A minibinder for a HicB-like antitoxin from Vibrio breoganii

The starting design is a 65-residue minibinder that rests its first helix and the edge of its sheet against the target, a HicB-like antitoxin domain-containing protein from Vibrio breoganii. The effect of each sequence change is inferred from modelling, so structures and outcomes alike are computed, not measured.

Target sequence: MNYLVGIQKSKFDNTYSARFPDLIDCKCEGITINETLVRARRYLNAHLNHLVSQGKAPPRKKPIQQHLLNNEYKNAFWVFVEIETTPILNKNVIESVSIPLEVVNTMDDHIDQNGRRVGRNEFIVDAIEQRLRETH

Starting binder: SPLTPREVRIYRRAFEKFLRALREHGYEVEVLRMEDRYVDFTANGKLMRAWYDPESRVAIAQQIN

Backbone model:
Amino acid sequence: MNYLVGIQKSKFDNTYSARFPDLIDCKCEGITINETLVRARRYLNAHLNHLVSQGKAPPRKKPIQQHLLNNEYKNAFWVFVEIETTPILNKNVIESVSIPLEVVNTMDDHIDQNGRRVGRNEFIVDAIEQRLRETH
Amino acid sequence: SPLTPREVRIYRRAFEKFLRALREHGYEVEVLRMEDRYVDFTANGKLMRAWYDPESRVAIAQQIN
Repeated sequence: MNYLVGIQKSKFDNTYSARFPDLIDCKCEGITINETLVRARRYLNAHLNHLVSQGKAPPRKKPIQQHLLNNEYKNAFWVFVEIETTPILNKNVIESVSIPLEVVNTMDDHIDQNGRRVGRNEFIVDAIEQRLRETH
Repeated sequence: SPLTPREVRIYRRAFEKFLRALREHGYEVEVLRMEDRYVDFTANGKLMRAWYDPESRVAIAQQIN
């Protein structure tokens, strides 16, 4: 399932804001388009998982609202954010691995130096995904 | 500089994925031209351009009129 996100640059402070037109109160900010998209994907994933955990269906695009064409968003950058929305596709498994302590400490220091923007789990997943992209 | 053949394929797949997603969301999409680095199209009559962002690895679109 994918959701349309509109990204607008602030006139006042070179920041970007992302809003999902089909989702109430789902917005975030960043200092680059890429950072804003990373944050938007995280918020979307958390929001949908919360709804699903409450037994609610993920929101669908409303047929009569075509937000891309709304003048409010005329200067927006448009991106689709794809996410899995079924509970069985929460594909997190718990695995035990042995990691050298100095590697863990280096990771934690890096996380702290970046304002704890991500936790250990997300940091590790991002690193694995990056490595997998590099190997094709 | 010119894109490699691999980059052209990656960019084209991203453009096609974006256009397909628009159609699935109920937009009427007509492709006007597809170049190596961008695609020009209409979405319900509004002129749009999409390009590939290598950092984000997605197509990004904007109205261009």

The binder's fourth strand pairs with a target strand through a backbone hydrogen bond from Ala61 to target Trp78. Binder Trp51, Val58, Ile60 and Gln62 cover target Phe77 and Val79, while helix residues Phe18, Ala21, Leu22 and His25 surround target Phe80. Binder Lys17 forms a salt bridge with target Glu82. Each step is compared with the reference, the best design so far.

Problem 1. Is S56A predicted to impair binding to the target?

Solution. No, predicted binding is left intact. Binder Ser56, in a loop, hydrogen-bonds to target Asn34, whereas alanine only grazes Asn34 and Leu37. The bond appears dispensable. The starting design remains the reference.

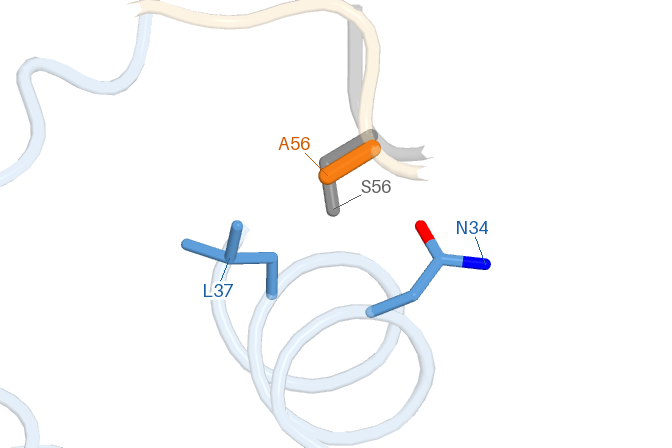
S56A beside target Asn34 and Leu37, with the old binder laid onto the new pose; in close-ups the old side chain is gray, the new one orange and target residues blue. These views use one predicted model apiece and draw its polar contacts as dashes; a bond that most other predictions lack is treated as absent in the text.

Problem 2. Would F18L strengthen the binder's modelled grip?

Solution. No, it weakens the predicted grip and is dropped. Binder Phe18 spans target Trp78, Val79 and Phe80, but leucine reaches only Phe80. The smaller side chain probably underfills this hydrophobic patch.

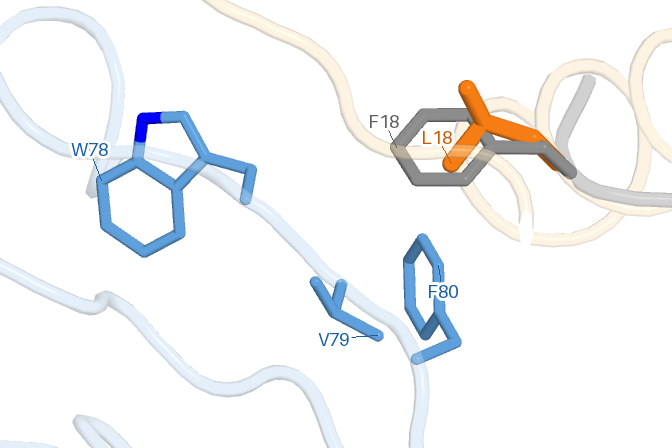
F18L with target Trp78, Val79 and Phe80.

Problem 3. Would the L22I/V58A/A61P/Q63A variant be expected to hurt the binder's grip?

Solution. Yes, predicted binding falls sharply, and the variant is discarded. No reliable pose emerges, so new contacts cannot be read. Proline lacks an amide hydrogen and could disrupt strand pairing with target Trp78, while Ala58 offers less surface to target Val79. Neither is tested alone.

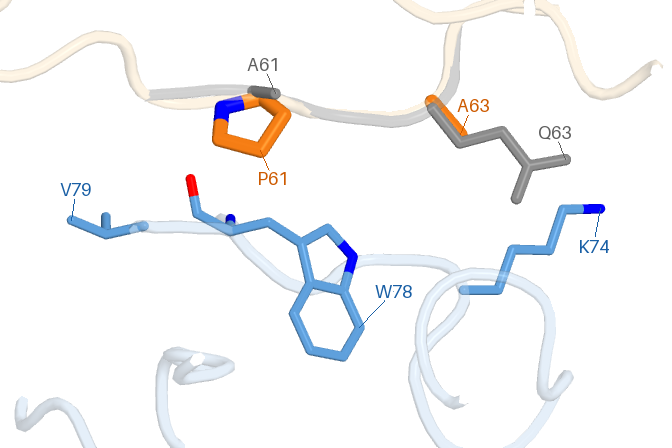
A61P and Q63A near target Lys74, Trp78 and Val79, with the variant laid onto the earlier design's pose.

Problem 4. Does F18W/L22M/E55Q/N65V impair computed binding?

Solution. No, computed binding holds and the reference stays. Binder Trp18 covers the same target residues as phenylalanine, and Met22 still meets target Phe80, so the hydrophobic cover seems preserved. Binder Gln55 touches target Asn34 without glutamate's hydrogen bond, and Val65 makes no lasting contact.

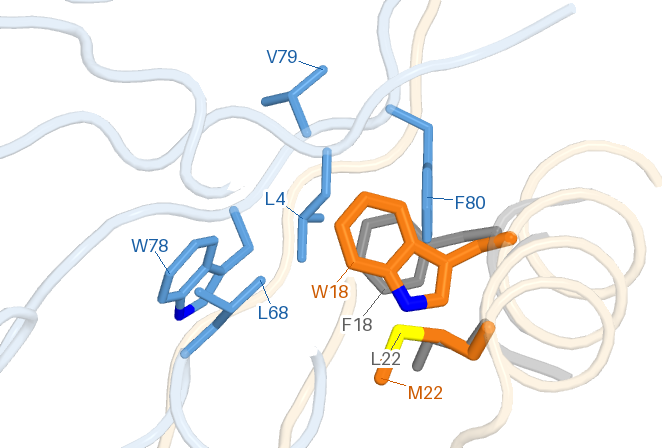
F18W and L22M with target Leu4, Leu68, Trp78, Val79 and Phe80.

Problem 5. Would R6L/F18Y/E24A/H25L strengthen the predicted grip?

Solution. No, it stays roughly where it was, and nothing is kept. Binder Tyr18 lies against target Trp78 and Phe80 and hydrogen-bonds to the Trp78 backbone, again suggesting that aromatic rings fit here. Binder Leu25 trades histidine's hydrogen bonds to target Asn2 for contact with target Leu4. Binder positions 6 and 24 stay off the interface.

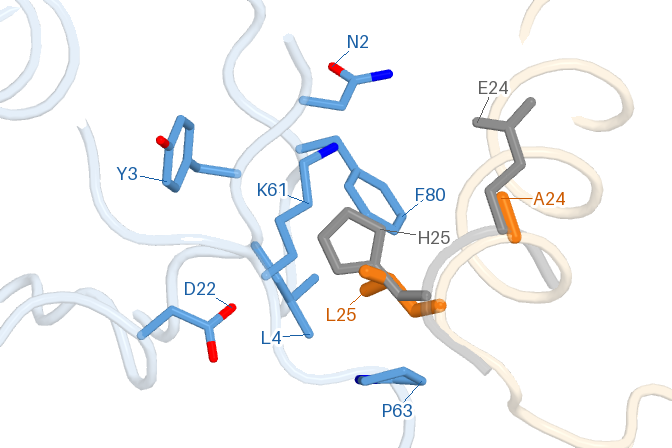
H25L and E24A with target Asn2, Tyr3, Leu4, Asp22, Lys61, Pro63 and Phe80.

Problem 6. Would the E55K variant hurt the modelled grip?

Solution. No, binding should hold steady, leaving the reference unchanged. Lysine in this binder loop loses the hydrogen bond to target Asn34 but still leans on it. Charge seems to matter little beside this neutral residue.

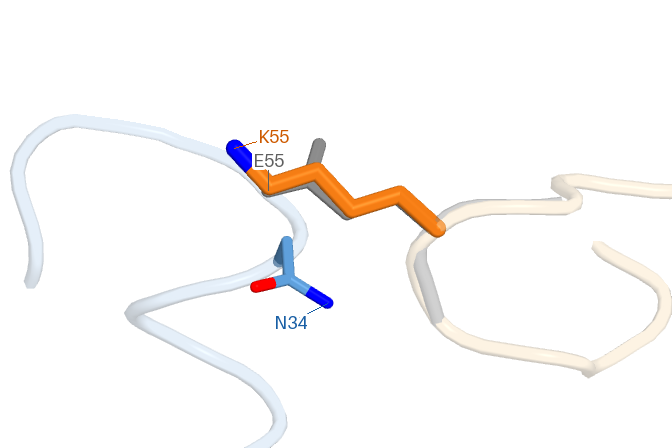
E55K beside target Asn34, with the old binder laid onto the new pose.

Problem 7. Is L22Y/A43S/K46S/I60E predicted to impair binding?

Solution. Yes, severely, and it is set aside. Binder Ile60 sits snugly on target Phe77 and Val79, whereas glutamate only brushes them. A charge on this nonpolar surface is a plausible culprit, though not isolated. Binder Tyr22 adds contact with target Ile64, but Phe18 slips off target Trp78 and Val79. Binder Ser46 exchanges packing on target Leu69 for a hydrogen bond to target Gln65, which Ser43 skims.

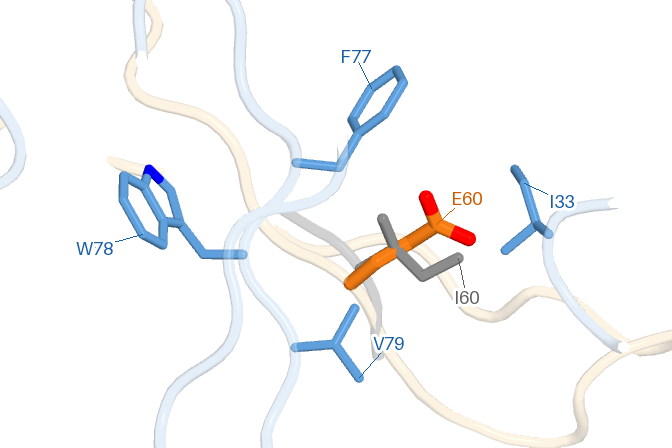
I60E with target Ile33, Phe77, Trp78 and Val79.

Problem 8. Would A43Q/R57L/Q62M/Q63S strengthen the computed grip?

Solution. No, predicted binding is far weaker, with no trustworthy pose, and the reference stands. Methionine cannot reproduce the side-chain hydrogen bonding of binder Gln62, which bonds to the target Asn75 backbone. The other replaced residues had little or no target contact, and the cause remains unclear.

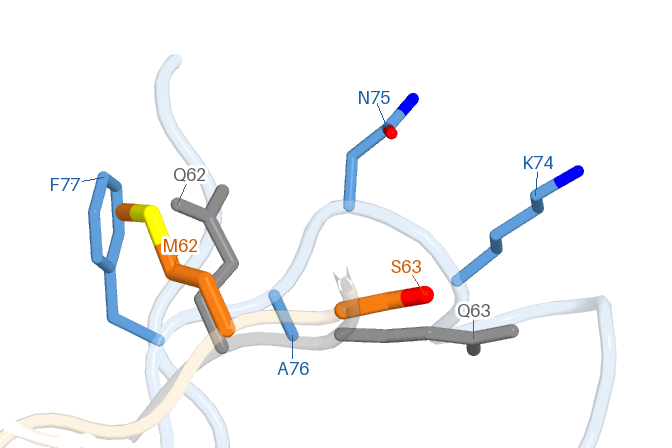
Q62M and Q63S near target Lys74, Asn75, Ala76 and Phe77, with the variant laid onto the earlier design's pose.

Problem 9. Would the S56T variant be expected to hurt the grip?

Solution. No, predicted binding holds steady, and the substitution is not adopted. Binder Thr56 replaces serine's hydrogen bond with packing against target Asn34 and Leu37. Like alanine, it suggests that various small residues fit.

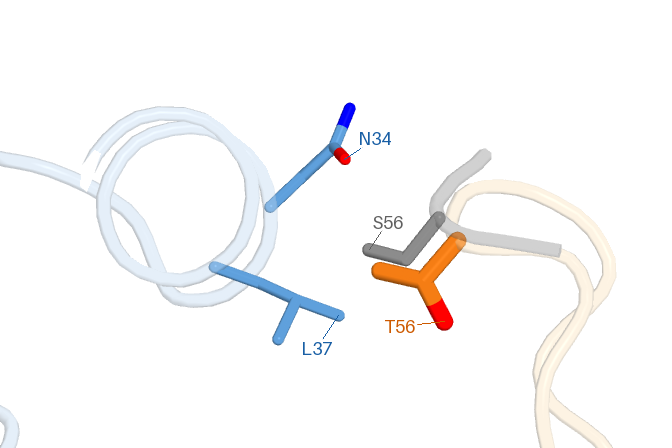
S56T with target Asn34 and Leu37.

Problem 10. Does A21V/H25R/A43V/N44D impair modelled binding?

Solution. No, modelled binding is about the same, so the reference remains. Binder Val21 adds contact with target Asn2, and Val43 settles on target Leu68, while Asp44 grazes target Gln65. Binder Arg25 loses the hydrogen bonds to target Asn2, and Phe18 leaves target Val79. Gains and losses may cancel.

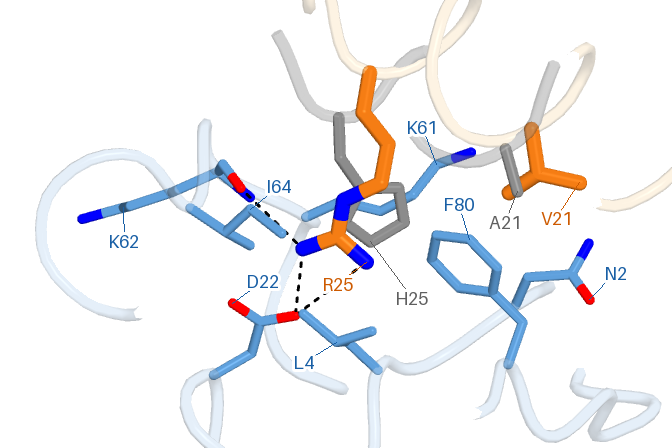
H25R and A21V with target Asn2, Leu4, Asp22, Lys61, Lys62, Ile64 and Phe80.

Problem 11. Would E55Q alone strengthen the predicted grip?

Solution. No, it stays about level and is not kept. Binder Gln55 rests on target Asn34 without the hydrogen bond, further evidence that this bond contributes little.

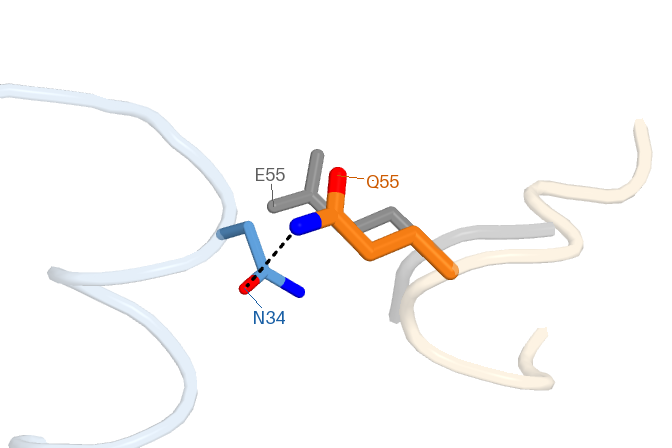
E55Q beside target Asn34.

Problem 12. Would the Q63V variant hurt the computed grip?

Solution. No, it is predicted to improve it, and becomes the reference. On the binder's fourth strand, Gln63 grazes target Lys74, whereas valine lightly touches target Leu68 and Trp78. Binder Glu55 also loses its hydrogen bond to target Asn34. Such faint contacts hardly explain the gain, but valine favors strands and may steady this edge beside nonpolar neighbors.

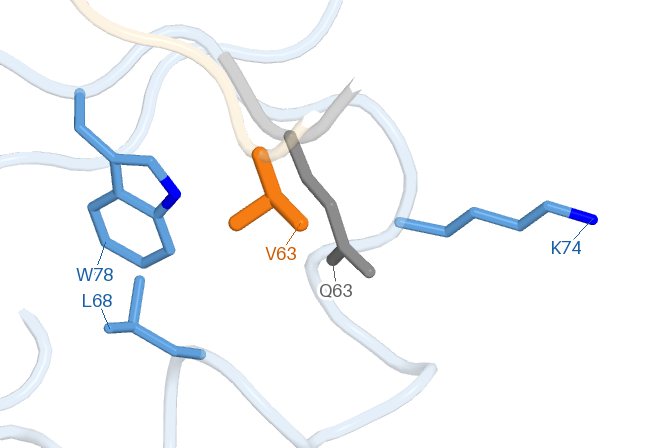
Q63V with target Leu68, Lys74 and Trp78.

Problem 13. Is E55D predicted to impair binding?

Solution. No, predicted binding is left intact, and the reference keeps Glu55. The shorter aspartate still touches target Asn34, so length seems as unimportant here as charge.

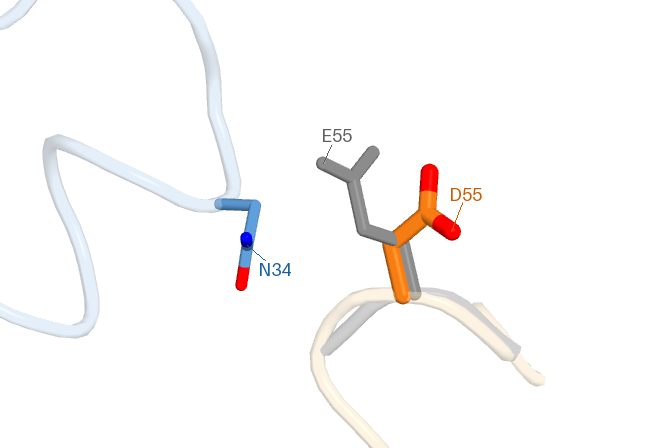
E55D beside target Asn34.

Problem 14. Would A21T/H25E/K46I/I60L strengthen the modelled grip?

Solution. Yes, predicted binding strengthens, and all four substitutions enter the reference. Binder Glu25 gives up histidine's bonds to target Asn2 for a salt bridge with target Lys61, while Thr21 contacts target Asn2 and Phe80. On the third strand, binder Ile46 covers target Gln65, Leu68 and Leu69, where lysine met only Leu69. Binder Leu60 shifts from target Phe77 and Val79 to Ile33, and Val63 settles onto target Leu68. The new charge pair and hydrophobic packing may outweigh the lost contacts of binder Lys17 with target Glu82 and binder Phe18 with target Trp78, but no substitution can be credited alone.

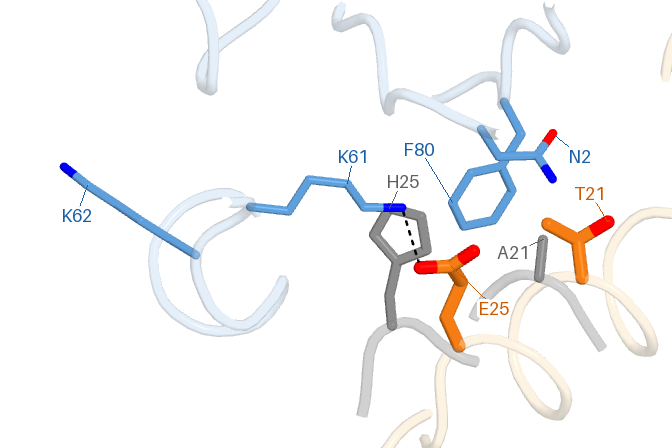
H25E and A21T with target Asn2, Lys61, Lys62 and Phe80.

Problem 15. Would the K17R/L22Y/I46V/E55S variant be expected to hurt the grip?

Solution. Yes, it would weaken predicted binding, and is dropped. Binder Val46 keeps isoleucine's partners, Arg17 has no steady partner, and Ser55 only skims target Asn34. Binder Tyr22 reaches target Ile64 and Phe80, but Phe18 loses Phe80. As in step 7, tyrosine may crowd its helix neighbor, although neither step isolates it.

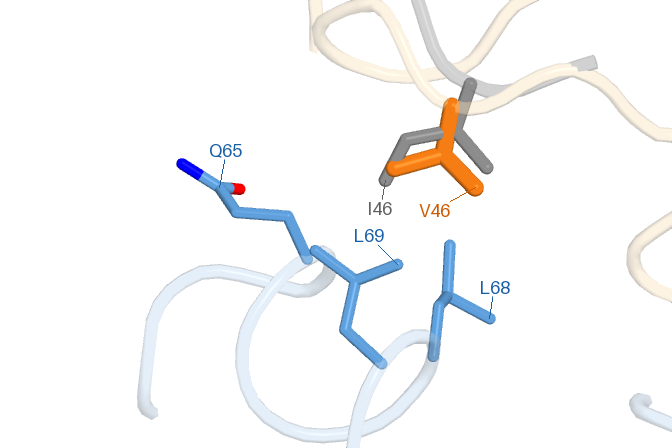
I46V with target Gln65, Leu68 and Leu69.

Problem 16. Does I10G/Y27S/W51I/Q62E impair computed binding?

Solution. No, computed binding improves, and this becomes the reference. Binder Ser27 gives up tyrosine's packing on target Pro63 and Ile64 and its hydrogen bond to the Ile64 backbone. Binder Leu22 and Glu25 now reach Ile64, perhaps because the ring's removal makes room. Binder Ile51 only brushes target Phe77, which tryptophan covered, and Gly10 stays off the interface. Binder Glu62 keeps contact with Phe77 but loses the bond to target Asn75, so losing that bond is unlikely by itself to explain step 8. Individual contributions are unresolved.

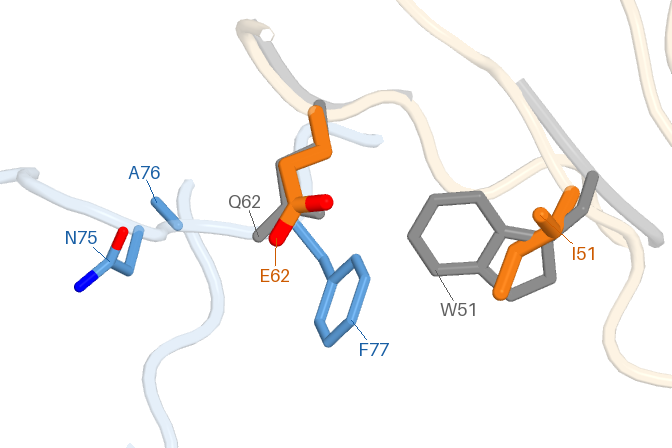
Q62E and W51I with target Asn75, Ala76 and Phe77.

This last reference is the best design overall. It carries I10G/A21T/H25E/Y27S/K46I/W51I/I60L/Q62E/Q63V and is predicted to bind far better than the start, in a confidently modelled pose that again includes the salt bridge from binder Lys17 to target Glu82.

Final binder: SPLTPREVRGYRRAFEKFLRTLREEGSEVEVLRMEDRYVDFTANGILMRAIYDPESRVALAEVIN

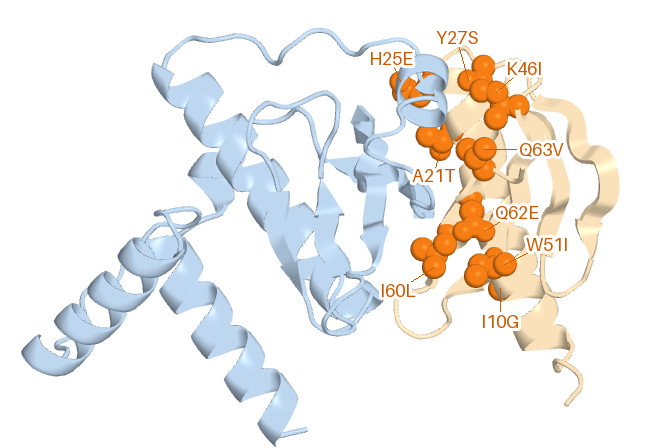
The final complex, with the target pale blue, the binder pale orange and side chains that differ from the start as orange spheres.

The predictions favor a binder that pairs its backbone with target Trp78 at position 61 and covers the surrounding nonpolar surface. That means an aromatic ring at binder position 18 over target Val79 and Phe80, leucine or perhaps methionine at 22, and aliphatic residues at 58 and 60 for target Val79, Ile33 and Phe77. Around target Leu68, they favor valine at binder position 63, the only gain traced to a single substitution, and, less certainly, isoleucine at 46. Glutamate at binder position 25 and lysine at 17 complement target Lys61 and Glu82, while binder positions 55 and 56 tolerate variety without gain.

The clearest thing to avoid is shrinking binder Phe18 to leucine. Proline at 61, glutamate at 60 and tyrosine at 22 are also suspect, though each appears only alongside other substitutions in variants predicted to bind more weakly.